The target is the thiamine biosynthesis protein ThiS from Marinilabiliales: MFVYLNNEQVVLSDEASLHALLEEKGIDKKKGIAVAVNNKVIRASEWASKQLSENDKVLVISATKGG

Our starting nanobody, numbered sequentially along its chain, is: QVQLVESGGGLVQAGGSLRLSCAASGFTAHTYLIAWYRQAPGKQRELVAAIDFEGDTAYADFVKGRFTISRGNAKNTVYLQMNSLSVEDTAVYYCATFVRTSGGRYTSYWGQGTQVTVSS

Predicted structure:
């Protein structure tokens, strides 16, 4: 399936969790971030249980603008 | 055009409380989220809290229940209630929003910041 991470389109397996996406991109252990899916905030404790769907819009809100 | 204006900063004693406000204008804000960040001198800007359009929230680990982010009835104002403040909370506090444009891209908008100073 395809999802968006910030402004990047990412290909994932069809049953990937939000945590799986973040781990693949090396983000899952970063401090000081928040994550939203389709403008809905997902708490860090819920990343592993949040399943992604085709065309989900994932926003990572980080400490740096470059990131 | 999107504008964000922070207010409510000031000097406060350790253990005290402040409420920051983020007033947003220049868009219909019904579907975006608002985040508070802070930056202390010599440090990188760090996320404090975020709130989505439905009122669901996330907080940085260092907040630990001391701060509460909320959206006002006017929908274009977001508050950060800060309780149990310590000198380590001294920073410029910024609000930001993230708007997804056509084509799926996010654009970020930032306020100018409000100073919070906590004295011992």
């Amino acid at each position: 399936m395809f999802v968006y991470l910030n402004n990047e389109q990412v290909v994932l397996s069809d049953e990937a969790s939000l945590h799986a996406l973040l781990e693949e991109k090396g983000i899952d252990k970063k401090k000081g971030i928040a994550v939203a899916v389709n403008n809905k905030v997902i708490r860090a404790s819920e990343w592993a249980s949040k399943q992604l769907s085709e065309n989900d819009k994932v926003l990572v809100i980080s400490a740096t603008k470059g990131g | 055009q999107v504008q964000l204006v922070e207010s409510g900063g000031g000097l406060v004693q350790a253990g005290g409380s402040l409420r920051l406000s983020c007033a947003a204008s220049g868009f219909t804000a019904h579907t975006y989220l608002i985040a508070w960040y802070r930056q202390a001198p010599g440090k990188q800007r760090e996320l404090v809290a975020a709130i989505d359009f439905e009122g669901d929230t996330a907080y940085a680990d260092f907040v630990k229940g001391r701060f509460t982010i909320s959206r006002g009835n006017a929908k274009n104002t977001v508050y950060l209630q800060m309780n149990s403040l310590s000198v380590e909370d001294t920073a410029v506090y910024y609000c930001a929003t993230f708007v997804r444009t056509s084509g799926g891209r996010y654009t970020s908008y930032w306020g100018q910041g409000t100073q919070v100073t906590v004295s011992s």

Every structure and binding effect here is computed, not measured, and may be mistaken.

We begin with tyrosine in place of the binder's Asp56, alanine in place of Thr57 and asparagine in place of Tyr106. Asp56 grazes target Lys40 and Val41, and Thr57's backbone hydrogen-bonds to target Arg43. Tyr106 rests on the target's Asn6 and Leu59 and hydrogen-bonds to its Asn7 and Asn39. These mutations versus the running best, our starting design: predicted weaker. No reliable pose emerges. Losing the well-connected tyrosine may matter, but we can't separate the three.

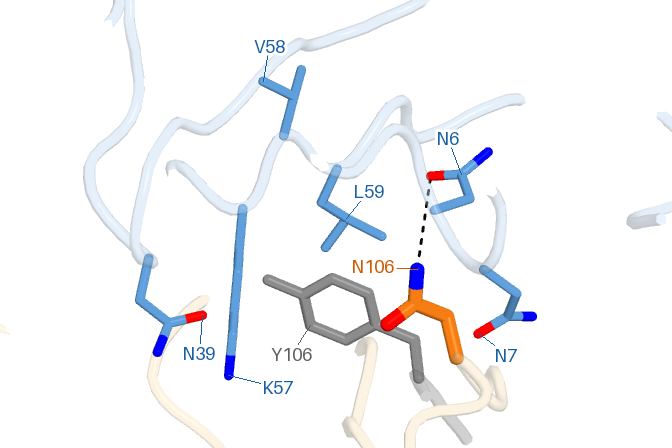
Asparagine in place of Tyr106 near target Asn7, Asn39 and Leu59, with the old side chain gray, the new orange and the target blue. Each close-up shows one of several predicted models, with close polar atoms joined by dashes; the text goes by what most predictions agree on, which may be fewer bonds.

Next come tyrosines in place of Asp52 and Thr57, and threonine in place of Arg105. Asp52 lies against target Lys40 and Val41, hydrogen-bonding to the latter's backbone. Thr57 bonds to target Arg43, and Arg105 leans on target Asn7. Honestly, this mutant looks like a step backward in the predictions. It finds no convincing pose, perhaps because the rings crowd the interface.

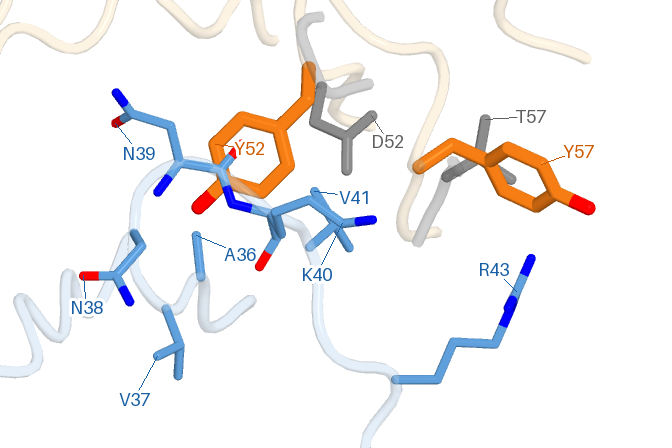
Tyrosines in place of Asp52 and Thr57, overlaid on the earlier pose near target Lys40, Val41 and Arg43.

Now take valine in place of Phe53, which covers target Asn39 and Lys40. The valine form is predicted to grip about as tightly. Valine makes no lasting contact, so the ring seems dispensable.

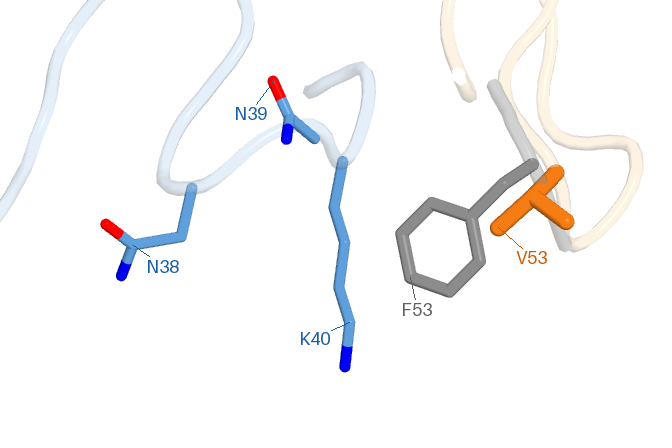
Valine in place of Phe53, near target Asn39 and Lys40.

What about glycine in place of Arg105, the neighbor of target Asn7? Glycine versus the running best: computed as roughly equivalent. It only brushes target Asn6 and Asn7, suggesting that the long arginine contributes little.

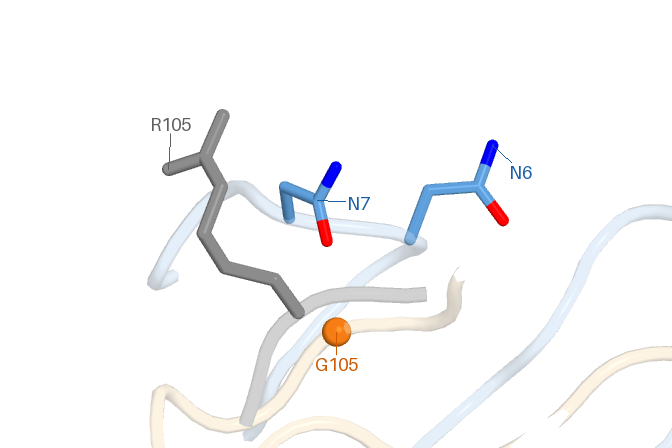
Glycine in place of Arg105, near target Asn6 and Asn7.

Round five puts valine in place of Asp56, which skims target Lys40 and Val41. Honestly, the valine mutant looks like a predicted improvement, and we keep it. It settles against target Val41, a nonpolar surface that probably suits a small hydrocarbon better than a charge.

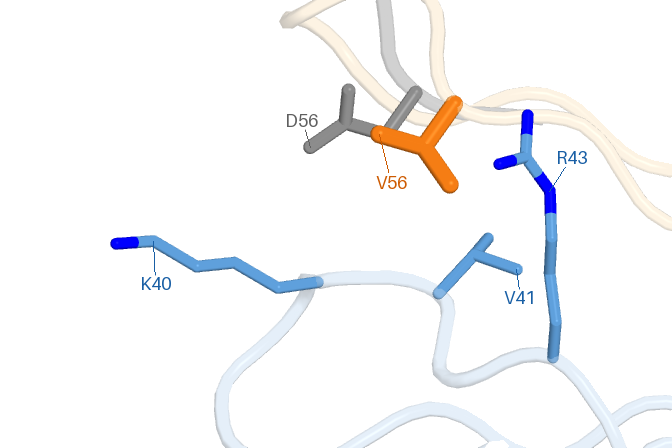
Valine in place of Asp56, near target Lys40, Val41 and Arg43.

Then we have asparagine in place of Thr31, which just reaches target Asn39. The asparagine form is expected to grip more tightly and becomes the running best. It has no persistent target contact here, so the contacts don't explain the gain.

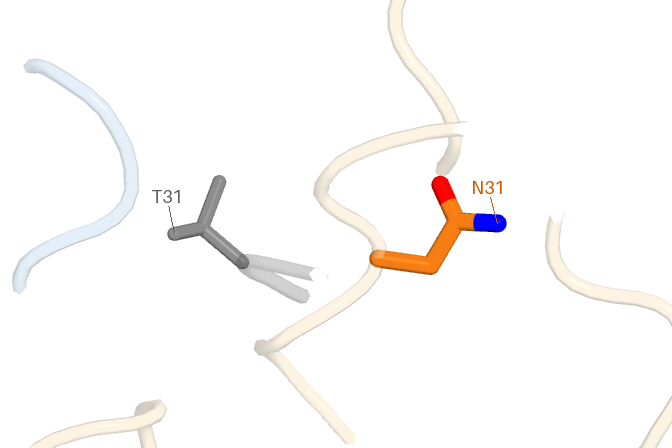
Asparagine in place of Thr31, with the old binder overlaid on the new pose.

Consider arginine in place of Val99, which has no regular partner on the target. Arginine versus the running best: predicted weaker. It finds no partner either, leaving the loss unexplained.

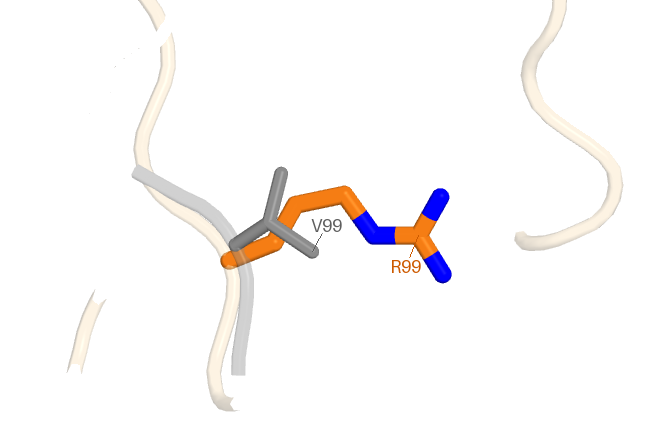
Arginine in place of Val99.

Round eight changes the third binding loop: leucine in place of Arg100, aspartate in place of Thr101 and tryptophan in place of Tyr106. Arg100 meets target Lys57, Thr101 has no stable contact, and Tyr106 rests on target Leu59 while its backbone bonds to target Asn7. Honestly, the modelled mutant looks like an improvement, and all three mutations stay.

Leu100 keeps the lysine contact, and Asp101 remains unengaged. Trp106 retains the backbone bond, spreads across target Asn7, Asn39, Lys57, Val58 and Leu59, and hydrogen-bonds to that valine's backbone. Its broader ring plausibly helps, as might removing a positive charge beside the lysine, though neither effect is isolated.

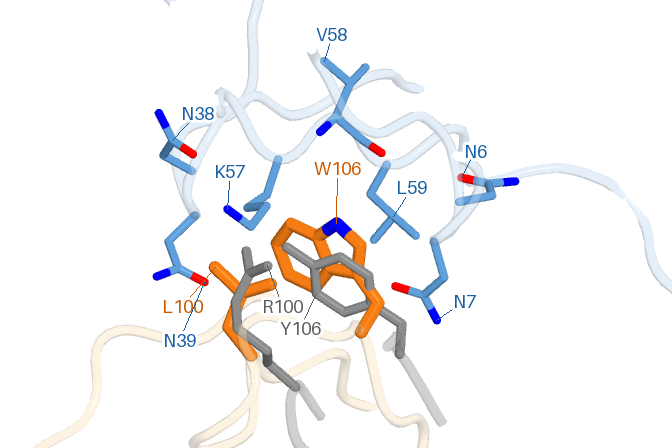
Tryptophan in place of Tyr106 and leucine in place of Arg100, near target Asn39, Lys57, Val58 and Leu59.

Now we get aspartate in place of Ala29, asparagine in place of His30, isoleucine in place of Leu33 and arginine in place of Val99. Only Leu33 steadily touches the target, at Ala36 and Asn39. This form is predicted to grip more tightly, and we carry it forward. Binder Ile33 sits on target Asn39 and Val41. Arg99 grazes that asparagine, while Leu100 gains packing and a backbone hydrogen bond there. A better fit around target Asn39 may be the reason. Notice that Arg99 was unfavorable alone, so it could be a passenger.

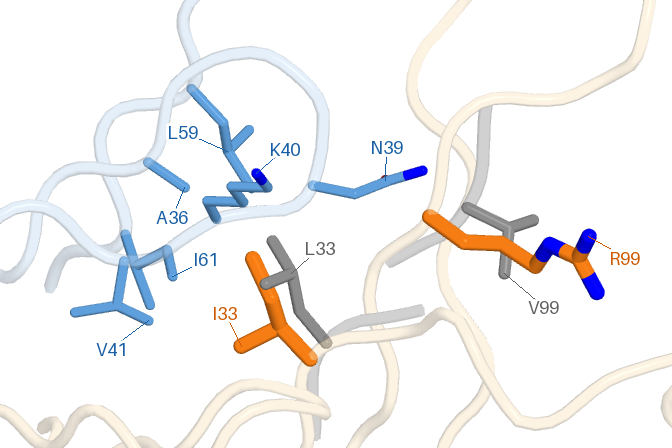
Isoleucine in place of Leu33 and arginine in place of Val99, near target Asn39 and Val41.

Next is threonine in place of Ile34, which makes no sustained target contact. Threonine versus the running best: about equivalent in the prediction. It doesn't engage the target either, and isoleucine stays.

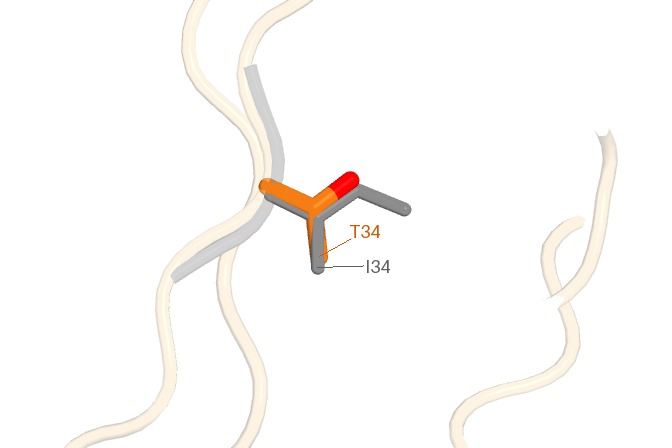
Threonine in place of Ile34.

Round eleven brings tyrosine in place of Asn31, lysine in place of Asp52, isoleucine in place of Leu100 and glutamine in place of Trp106. Asn31 now touches target Asn39, and Asp52 holds target Lys40 and Val41. The other two cover the patch around target Asn39 and Lys57. Honestly, this mutant looks like a large predicted step backward. The binder adopts a different pose, with Lys52 at target Phe2 and Glu54, Ile100 and Gln106 around target Ser13, and Tyr31 disengaged. It has probably lost several anchors at once.

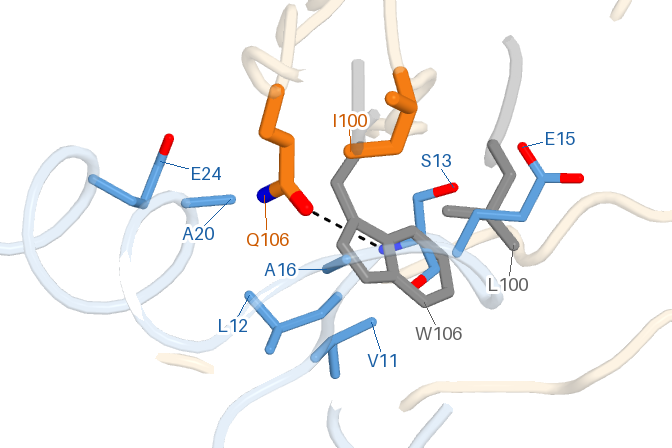
Glutamine in place of Trp106 and isoleucine in place of Leu100, near target Leu12, Ser13 and Glu15, with the old binder overlaid on the new pose.

How about leucine in place of Val56, which nestles against target Val41 and Arg43? The leucine form is computed to grip less tightly. It only skims those residues, and Leu100 loses its backbone bond to target Asn39. Being hydrophobic apparently isn't enough, and valine's compact shape seems to fit better.

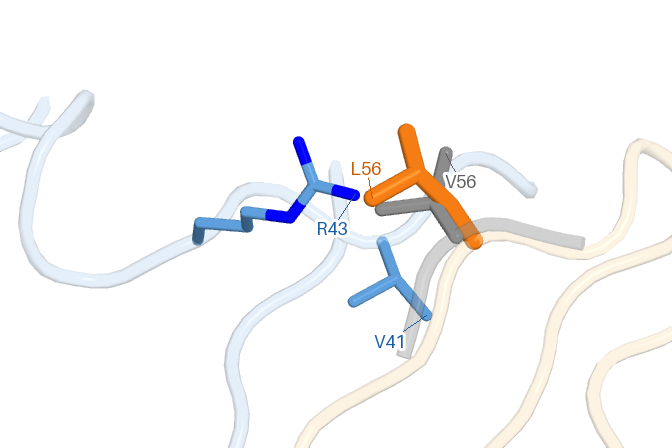
Leucine in place of Val56, near target Val41 and Arg43.

Then comes lysine in place of Ala50, which lightly touches target Ala34. Lysine versus the running best: predicted weaker. It presses on target Ile33 and Ala34, and the pose shifts. Binder Glu54 gains a salt bridge to target Arg43, but Tyr37 lets go of target Ile61 and Ser62, and binder Ile33 leaves target Asn39. There seems to be too little room.

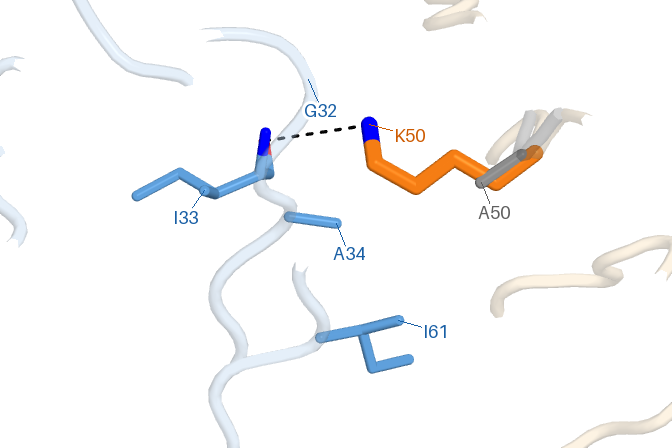
Lysine in place of Ala50, near target Ile33 and Ala34, with the old binder overlaid on the new pose.

Round fourteen has aspartate in place of Asn31, glutamate in place of Leu100 and tyrosine in place of Arg105. On the target, the first touches Asn39, the second Asn38, Asn39 and Lys57, and the third Asn7. This form is expected to grip far less tightly. Tyr105 keeps its neighbor, but Asp31 hardly reaches target Asn39. Glu100 forms a salt bridge with target Lys57 while abandoning both asparagines, and Trp106 loses target Val58. The new charge pair apparently can't repay those losses.

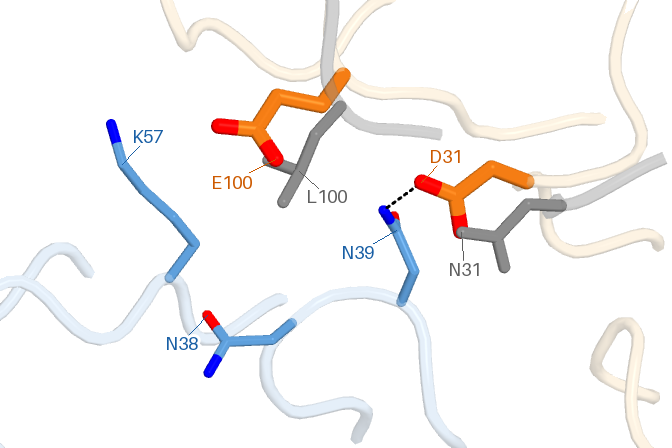
Glutamate in place of Leu100 and aspartate in place of Asn31, near target Asn38, Asn39 and Lys57.

Now take valine in place of binder Ile33, tyrosine in place of Leu100 and phenylalanine in place of Trp106. Together, the originals surround target Asn39 and reach its neighbors Val41, Lys57 and Val58. Honestly, the modelled mutant looks like a big step backward. Val33 keeps its partners and adds target Ile61. Tyr100 takes over the bond to target Val58's backbone, which Phe106's ring cannot make, and neither touches target Asn39. That rearrangement may be the cost.

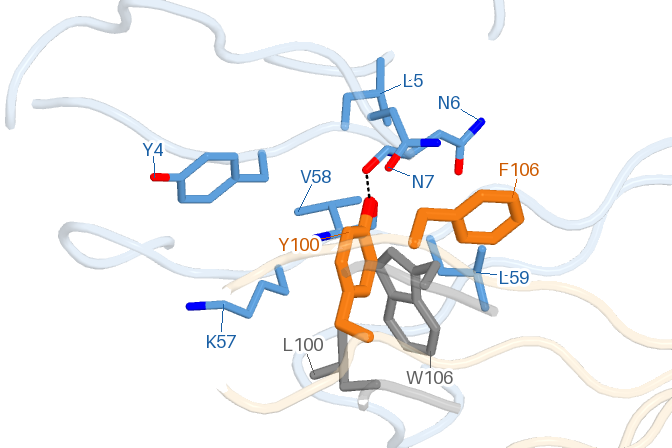
Phenylalanine in place of Trp106 and tyrosine in place of Leu100, near target Asn6, Val58 and Leu59.

Next are lysine in place of Asp52, tyrosine in place of binder Glu54 and serine in place of Leu100. Both acids meet target Lys40, the glutamate through a salt bridge, while the leucine spans target Asn38, Asn39 and Lys57. These mutations versus the running best: predicted far weaker. There is no dependable pose, but trading two acids for a positive charge beside the target's lysine is a plausible cause.

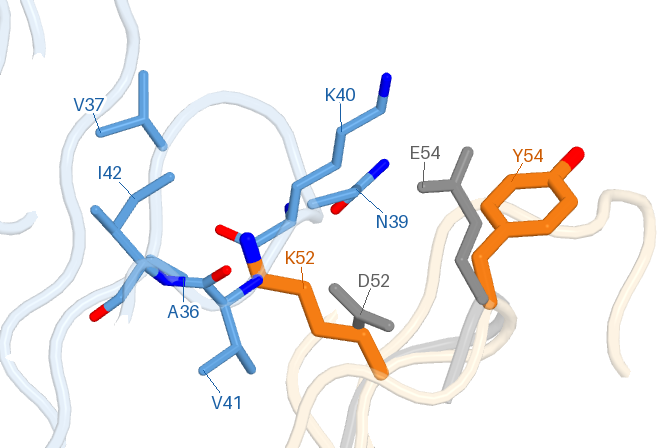
Lysine in place of Asp52 and tyrosine in place of Glu54, overlaid on the earlier pose near target Lys40 and Val41.

Consider phenylalanine in place of Ala50, beside target Ala34. Honestly, the phenylalanine mutant looks like a major predicted setback. The ring reaches target Ala34 and Val41, but hydrogen bonds vanish from Tyr37 to target Ser62 and from Leu100 to target Asn39. As with lysine, bulk here probably pries other contacts apart.

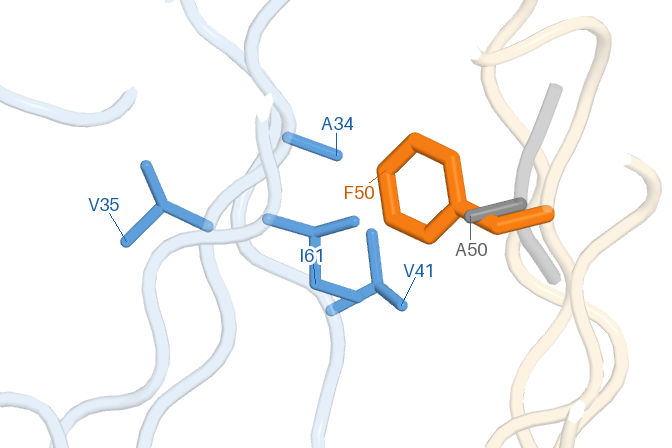
Phenylalanine in place of Ala50, near target Ala34 and Val41.

Round eighteen puts threonine in place of Ile34, valine in place of Thr107 and asparagine in place of Ser108. None of the originals consistently touches the target. This form is predicted to grip more tightly, and we keep it. The replacements make no lasting contacts either, so the cause is unclear, and Thr34 alone made little difference.

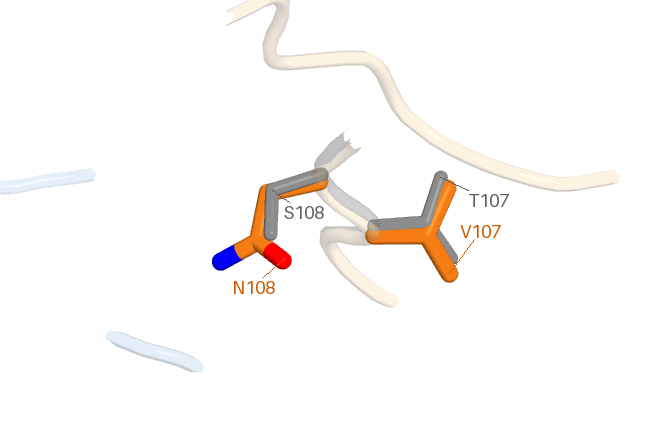
Asparagine in place of Ser108 and valine in place of Thr107.

That gives our best design, predicted to bind far better than the start. It carries Asp29, Asn30, Asn31, Ile33, Thr34, Val56, Arg99, Leu100, Asp101, Trp106, Val107 and Asn108, and it reads: QVQLVESGGGLVQAGGSLRLSCAASGFTDNNYITAWYRQAPGKQRELVAAIDFEGVTAYADFVKGRFTISRGNAKNTVYLQMNSLSVEDTAVYYCATFRLDSGGRWVNYWGQGTQVTVSS

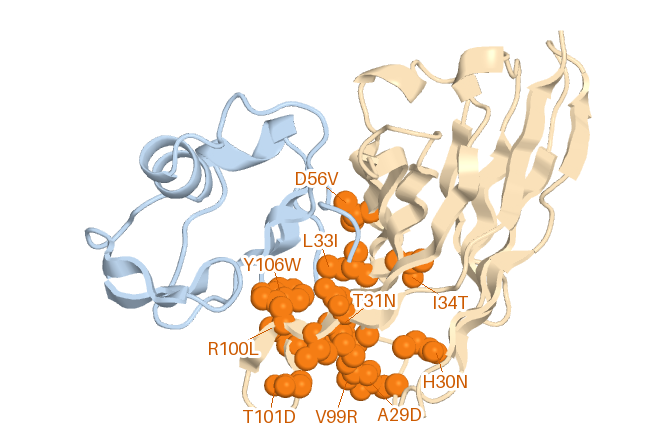
The final complex, with the target pale blue, the binder pale orange and side chains changed from the start as orange spheres.

So what does ThiS want? The predictions favor a broad, hydrogen-bonding tryptophan at binder position 106, over target Lys57 to Leu59, with leucine at 100 and isoleucine at 33 around target Asn39, although each arrived with other mutations. They favor compact valine at 56 against target Val41, and keeping the acids at 52 and 54 beside target Lys40. The binder's Tyr37, Leu47 and Phe98, never varied, supply hydrophobic packing around target Ile61.

The predictions argue against bulk at binder position 50, a longer side chain at 56, and combinations that replace Asp52 or Leu100. Above all, they discourage gaining a new contact at the expense of the existing backbone hydrogen bonds.